# Designing a minibinder against a DUF5753 domain: one surface, change by change

A phenylalanine on a helix is the landmark of this site: a large, flat, greasy side chain that a binder can cover. It belongs to the DUF5753 domain-containing protein from *Lentzea*, the target of these notes. The binder is a 69-residue minibinder. All structures here are computed, and so is the direction of every binding change; no experiment has confirmed either.

Target sequence: MRLRTVVEHLNAAATMTCWHTHMVPLFLQTSDYMRAVLHASSTASGDELEARVQARLAMQELLQNVVKSTFVIHELALRLMVGGAEVQSAQVLHLMFMANRQNITVRIVPAANGAHAGLAGPFTRLTFAKYEPLIWVETENSSLFAEADAAIEGYERVIRALDDDALDVDASKELMVRLYENLCVNY

Starting binder sequence: MRRRSRILYLIYDPDGNLALLILERDGRREAVSQNERGEIEIYDDEGYERVVRSALERFRKRGFRIRRF

Backbone model:
Amino acid sequence: MRLRTVVEHLNAAATMTCWHTHMVPLFLQTSDYMRAVLHASSTASGDELEARVQARLAMQELLQNVVKSTFVIHELALRLMVGGAEVQSAQVLHLMFMANRQNITVRIVPAANGAHAGLAGPFTRLTFAKYEPLIWVETENSSLFAEADAAIEGYERVIRALDDDALDVDASKELMVRLYENLCVNY
Amino acid sequence: MRRRSRILYLIYDPDGNLALLILERDGRREAVSQNERGEIEIYDDEGYERVVRSALERFRKRGFRIRRF
Repeated sequence: MRLRTVVEHLNAAATMTCWHTHMVPLFLQTSDYMRAVLHASSTASGDELEARVQARLAMQELLQNVVKSTFVIHELALRLMVGGAEVQSAQVLHLMFMANRQNITVRIVPAANGAHAGLAGPFTRLTFAKYEPLIWVETENSSLFAEADAAIEGYERVIRALDDDALDVDASKELMVRLYENLCVNY
Repeated sequence: MRRRSRILYLIYDPDGNLALLILERDGRREAVSQNERGEIEIYDDEGYERVVRSALERFRKRGFRIRRF
């Protein structure tokens, strides 16, 4: 494997499985949601902030190169108010459209289930036609890639456990509808 | 003024993608779509009728599915 960057990995990926615990996955964020996240988590402002948003929007376009993408999202990621009710409700509405695309699957782990196998944090598993799978973990200023068999096996166990814990596709969509409607009532 | 919104219907095109989401806000219906660039578009009043009619005409021969809430 000679792939060096996140962009190179996404361009080559056949499938992607993401686990997100506390916010909407980058690939499914609106630009206003991105701005709200960046305002809350950094000191960036003005042109610097917009440059970061544009870079993230450009990375989102790479999603179309992946044949099948599965996003497993903890319910609390959708309940955390990001950018106020208008931004958050638009984000949930956007997620509902994305969840109904043929190459995208969204499944939600309900908060009522309590502790889950993914408590160590979010990660992404990529598979490829010509390369071994890998795990990608994004931090604020770095991308970490794990390729060792033992690491892959560990994350595969987590994915299987989350798969058992998550609502099915239809129940996940129903939960998104309820979350959207609850956001609109609170104003 | 902030008002309650309810999702009434999801209208799927013949390929199974979500074509329109119909919501009700303050007793009035709005149609929501997503364009090819992923942007959300919202239509009310005259736009609502036009967009809904257009979608149903496009899908008439191939069929479509509606999910009610």

The landmark is target F97. Target L93 and M96 sit on the same helix and extend the greasy patch. Around it the surface turns polar, with target H94, N100, R101 and Q102. A second helix offers target E174, V177, Y180 and E181, and the chain then ends in a loop containing C184, V185, N186 and Y187.

The starting binder meets F97 with L18, L21, V32, Q34 and I40, most of them greasy residues on its strands. At the edges, binder Y12 hydrogen-bonds target N100, and binder R67 forms a salt bridge with target E174.

Each design below changes the parent sequence, meaning the best one so far. Try guessing each outcome from the heading before reading on.

## S to H at position 5, V to L at position 32

Against the target, S to H at position 5 with V to L at position 32 makes for a worse binder, by prediction. The parent sequence stays as it is. In the parent, binder S5 on the first strand rests against target Y180 and C184, while binder V32 on the third strand covers part of F97. No reliable pose is available for the variant, so its new contacts are unknown. Both replacements are larger than the originals, and crowding is a possible reason.

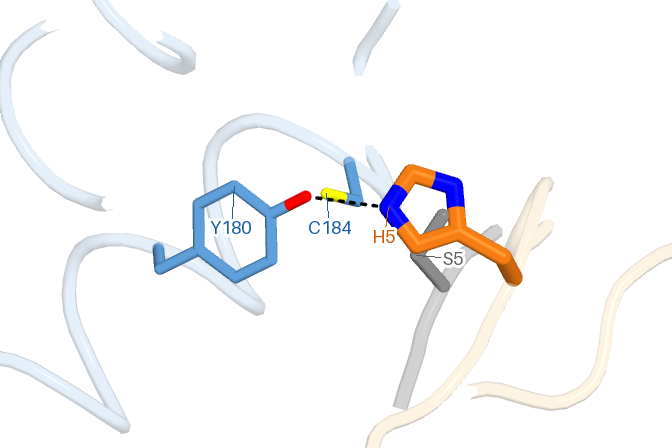
Close-up of S to H at position 5, near target Y180 and C184, with the old side chain gray, the new one orange and the target's residues blue. The close-ups each come from a single predicted structure, whose polar contacts are dashed; the text goes by what most predictions agree on, which may be fewer bonds.

## R to F at position 4, R to N at position 6

Once R to F at position 4 and R to N at position 6 are in the sequence, predicted affinity will be far lower. The parent sequence is kept. Binder R4, in the opening loop, lies against target V185; binder R6, on the first strand, only grazes target E181. The variant's own pose is too uncertain to read. Two positive charges disappear close to an acidic residue, which may hurt, but the pair cannot be separated.

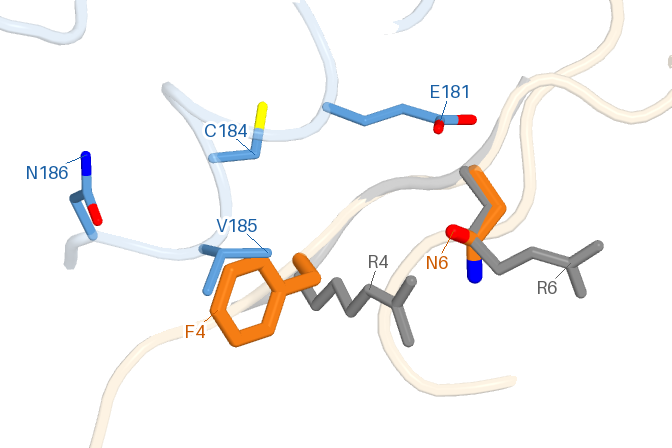
Close-up of R to F at position 4 and R to N at position 6, laid onto the earlier design's pose, with target E181, C184, V185 and N186.

## R to K at position 4, V to T at position 32

The model suggests that R to K at position 4 with V to T at position 32 leaves affinity for the target far lower than before. The parent sequence stands. Binder R4 again starts against target V185, and binder V32 against target F97. The modelling gives no dependable picture of the replacements. Lysine keeps the positive charge, so a likelier culprit is threonine, which puts a polar group where a greasy one faced F97. That remains an inference, since both changes came together.

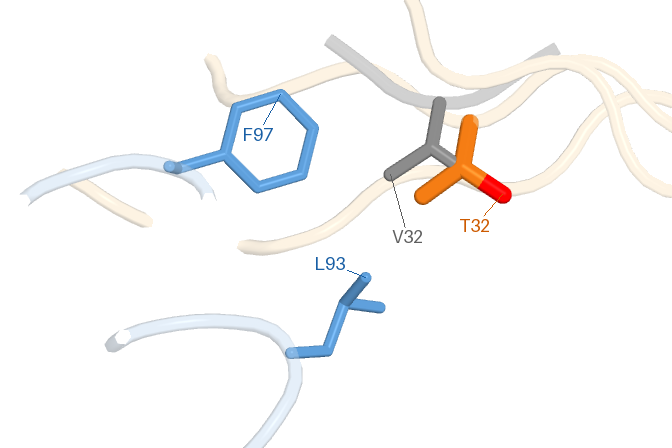
Close-up of V to T at position 32, with target L93 and F97.

## I to L at position 40

Under I to L at position 40, the interface with the target is predicted to become stronger, and the change joins the parent sequence. Binder I40, on the fourth strand, touches only target F97. Leucine there reaches L93 and H94 as well, and binder L10 now meets target M96. There are costs: binder I7 lets go of M96, and binder N17 loses its hydrogen bond to the backbone of Q102. The two side chains are equally greasy and equal in size, so the benefit probably comes from leucine's different shape.

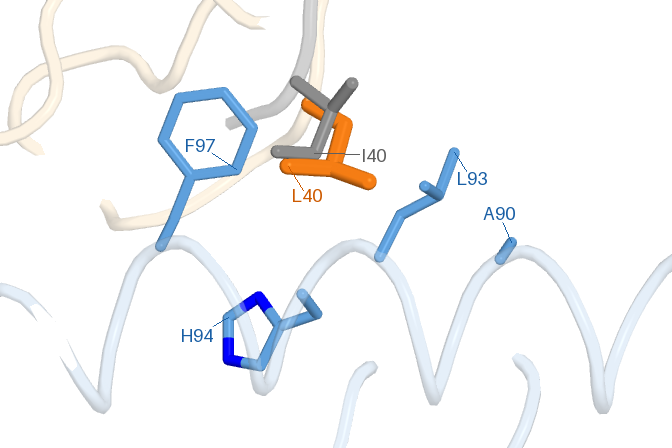
Close-up of I to L at position 40, with target A90, L93, H94 and F97.

## Y to F at position 12

The Y to F variant at position 12 is a clear drop: it is predicted to bind the target far worse. The parent sequence is unchanged. Binder Y12, on the first strand, both hydrogen-bonds target N100 and lies against it. The variant has no trustworthy pose, but the chemistry is simple: phenylalanine keeps the ring and loses the hydroxyl, so it cannot make a side-chain hydrogen bond to a polar asparagine. That loss is the probable reason.

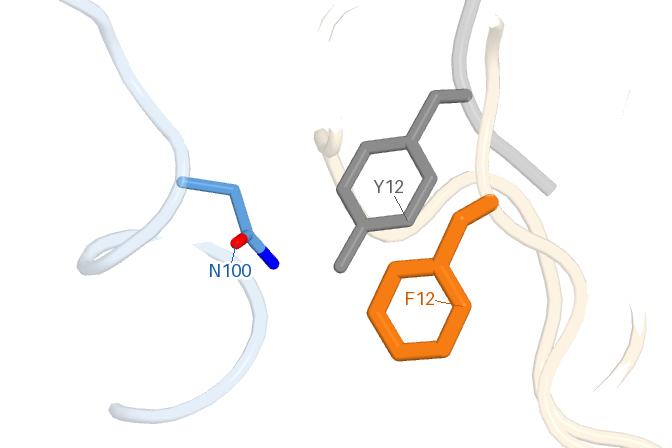
Close-up of Y to F at position 12, with target N100.

## R to F at position 3, L to I at position 21

Against the target, R to F at position 3 with L to I at position 21 makes for a far better binder, according to the model. Both changes enter the parent sequence. Binder R3, in the opening loop, hardly meets target C184; F3 rests firmly against it. Binder L21, on the second strand, touches target L93 and F97; I21 touches those and M96. Binder I7 and L18 also gain M96, while L40 exchanges L93 for A90. Fuller cover of the greasy patch probably helps, though this design cannot divide the credit.

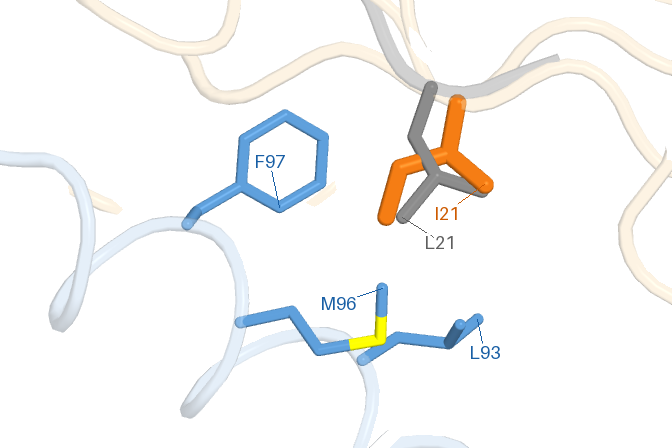
Close-up of L to I at position 21, with target L93, M96 and F97.

## A to I at position 19, Q to H at position 34

Once A to I at position 19 and Q to H at position 34 are in the sequence, predicted affinity will be about unchanged. The parent sequence stays. Binder position 19 grazes target F97 before and after. At position 34, on the third strand, histidine keeps glutamine's hydrogen bonds to target H94 and R101 and its contact with F97, and adds M98. Both side chains are polar and can hydrogen-bond, which may be why little shifts.

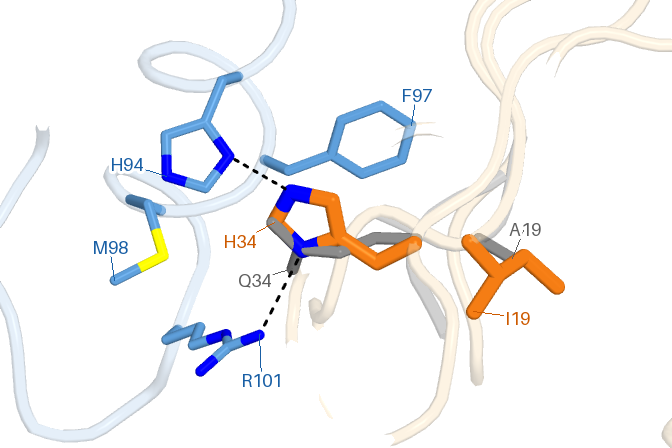
Close-up of Q to H at position 34 and A to I at position 19, with target H94, F97, M98 and R101.

## R to Q at position 25

The model suggests that R to Q at position 25 leaves affinity for the target roughly where it was. The parent sequence is kept. This residue, on the second strand, has no lasting contact with the target as either arginine or glutamine. Nearby, binder L23 gains target Y180. Removing a charge that touches nothing would be expected to matter little.

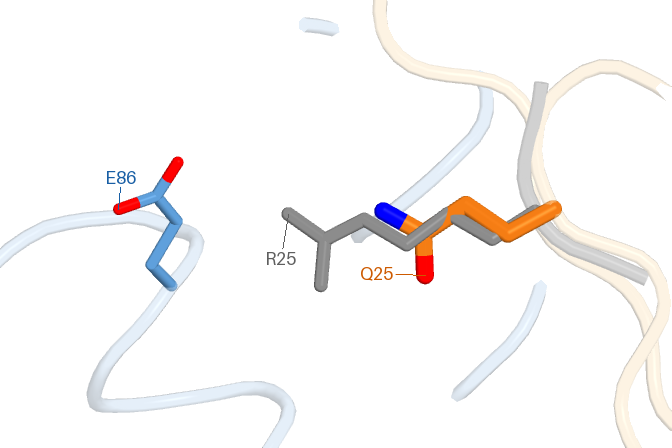
Close-up of R to Q at position 25, with target E86.

## F to M at position 3, R to Q at position 4

Under F to M at position 3 and R to Q at position 4, the interface with the target is predicted to become neither clearly stronger nor weaker. The parent sequence stands. Binder F3 rests against target C184, whereas M3 only brushes it. Position 4 brushes C184 as arginine and as glutamine. The weakened contact at position 3 seems to cost little, perhaps because methionine is still greasy.

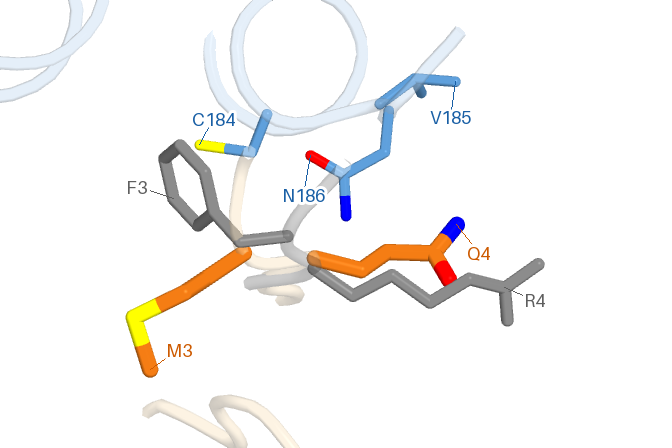
Close-up of F to M at position 3 and R to Q at position 4, with target C184, V185 and N186.

## Q to N at position 34

The Q to N variant at position 34 brings no clear gain or loss in predicted binding, so the parent sequence remains. Asparagine, one carbon shorter, keeps the hydrogen bond to target H94 and the contact with F97, but gives up the one to R101. Binder L40 picks up target L93. That extra greasy contact may offset the missing hydrogen bond.

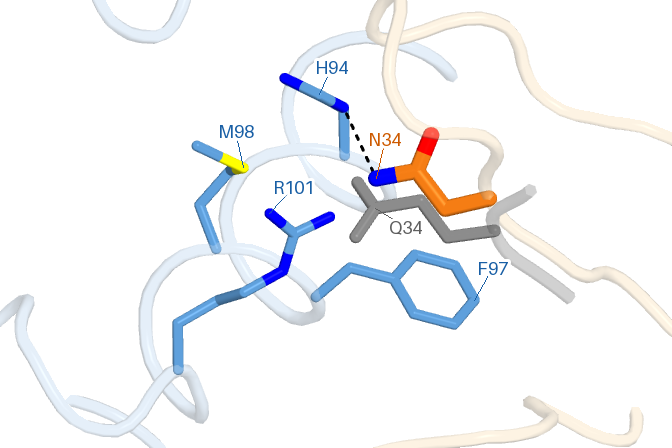
Close-up of Q to N at position 34, with target H94, F97, M98 and R101.

## L to T at position 40

Against the target, L to T at position 40 makes for a binder predicted to be about the same. The parent sequence is unchanged. Threonine loses leucine's contact with target A90, keeps H94 and F97, and adds a hydrogen bond to H94. Binder L23 and V32 gain L93, while the backbone of binder G38 loses its hydrogen bond to H94. Gains and losses plausibly balance.

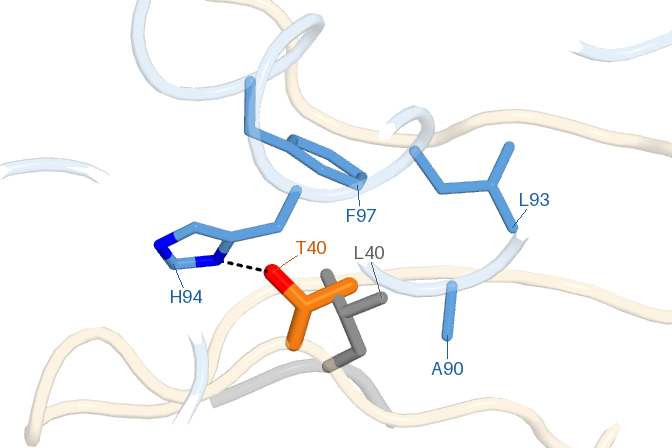
Close-up of L to T at position 40, with target A90, L93, H94 and F97.

## R to M at position 25

Once R to M at position 25 is in the sequence, predicted affinity will be about the same. The parent sequence stays. Methionine just reaches target Y180, where arginine had no lasting contact, and binder L23 gains Y180 too. These slight greasy touches are apparently too small to count.

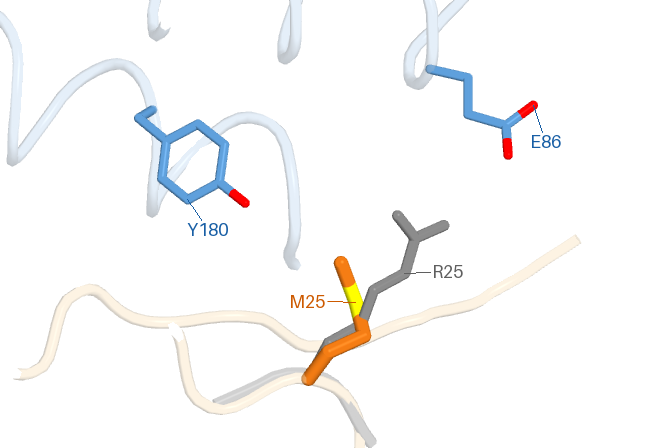
Close-up of R to M at position 25, with target E86 and Y180.

## R to L at position 2, L to T at position 18

The model suggests that R to L at position 2 with L to T at position 18 leaves affinity for the target lower than before. The parent sequence is kept. Position 2 makes only light contact with the target's end loop either way. Binder L18, in a loop, covers target M96, F97 and N100; T18 holds on to F97 alone. Binder Y12, G16 and L23 pick up new contacts, evidently without making up the difference. A smaller, more polar side chain on a greasy patch is the likely weakness, though the changes are paired.

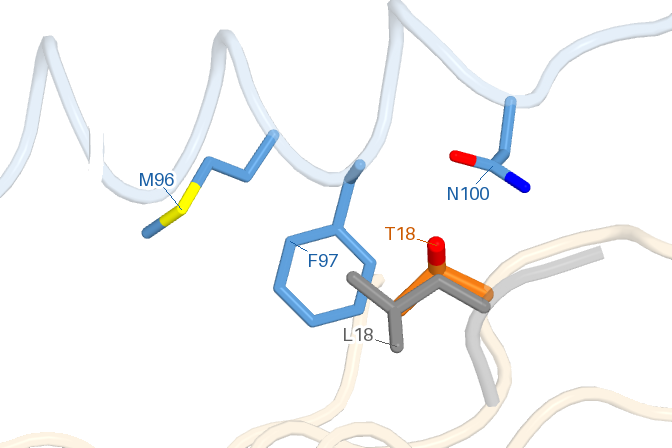
Close-up of L to T at position 18, with target M96, F97 and N100.

## F to Y at position 3, L to K at position 10

Under F to Y at position 3 and L to K at position 10, the interface with the target is predicted to become far weaker. The parent sequence stands. Y3 still rests against target C184, as F3 did. Binder L10, on the first strand, lies against target M96; K10 merely skims M96, K173 and V177. A positive charge suits neither greasy M96 nor the like-charged K173, so position 10 is the stronger suspect, but not a proven one.

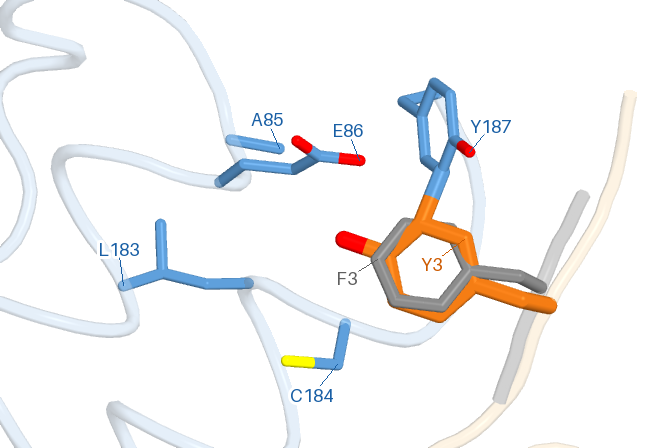
Close-up of F to Y at position 3, with target A85, E86, L183, C184 and Y187.

## I to L at position 21

The I to L variant at position 21 is a drop, predicted to bind the target far worse, and the parent sequence keeps its isoleucine. The residue's own contacts do not explain this: leucine touches target L93, M96 and F97, just as isoleucine does. Binder Y12 even regains its hydrogen bond to N100. What disappears is the contact of binder I7 and L18 with M96. Shape, the main difference between these two side chains, may decide how the neighbours settle.

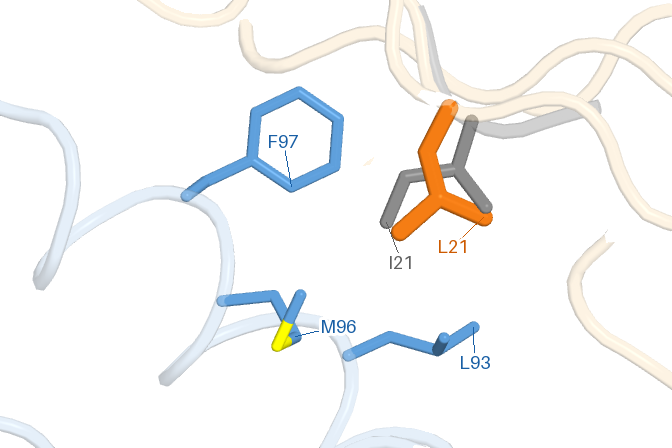
Close-up of I to L at position 21, with target L93, M96 and F97.

## G to N at position 38, F to Y at position 69

Against the target, G to N at position 38 with F to Y at position 69 makes for a better binder, as predicted, and both changes enter the parent sequence. On the fourth strand, N38 keeps the backbone hydrogen bond to target H94, and adds contact with M98 and a hydrogen bond to R101. Near the binder's end, Y69 keeps F69's contact with V177 and adds a hydrogen bond to E174. Binder M1 also meets V185. New polar groups facing polar partners probably help, but the shares are unknown.

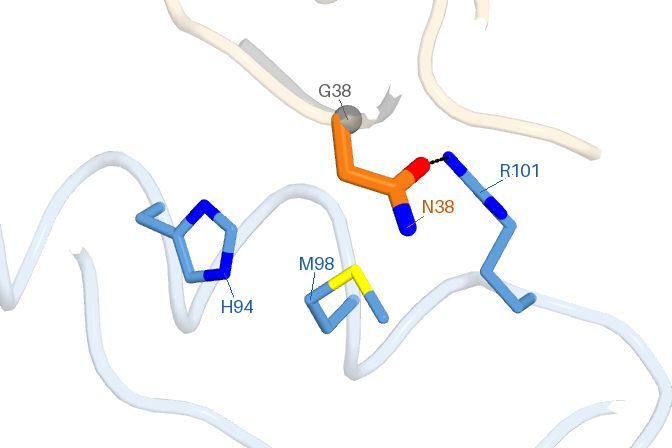
Close-up of G to N at position 38, with target H94, M98 and R101.

## The best design

The overall best is this last parent sequence, carrying F3, I21, N38, L40 and Y69. It is predicted to bind far better than the starting design.

Final binder sequence: MRFRSRILYLIYDPDGNLALIILERDGRREAVSQNERNELEIYDDEGYERVVRSALERFRKRGFRIRRY

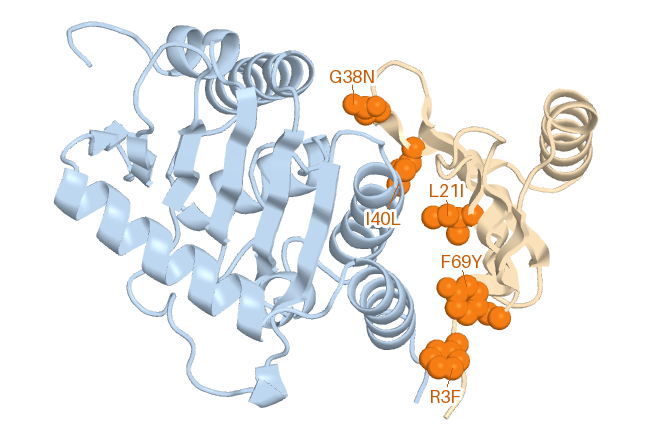
The whole final complex, with the target pale blue, the binder pale orange and the side chains that differ from the start shown as orange spheres.

## What this target wants from a binder

The predictions favor a greasy centre over target L93, M96 and F97. Binder position 21 is the clearest case: isoleucine is preferred to leucine there, and changing it back alone is costly. Leucine beats isoleucine at position 40, though threonine does about as well as leucine. Leucine at 10 and 18 and valine at 32 look worth keeping, but every change there came with a partner.

Around that centre, the predictions favor polar side chains that find partners. Position 34 accepts glutamine, histidine or asparagine near target H94. Asparagine at 38 and tyrosine at 69 are promising as a pair. Tyrosine at 12 is favored over phenylalanine, even though its contact with N100 is absent from the final model. The salt bridge from R67 to target E174 is present at start and finish, but no change tests it.

Position 25 is free to vary, and position 3 tolerates methionine in place of phenylalanine when 4 changes to glutamine. Position 4 itself stays unclear. What to avoid, on these predictions, is placing polar or charged groups against the greasy patch, or removing a hydroxyl that has a polar partner.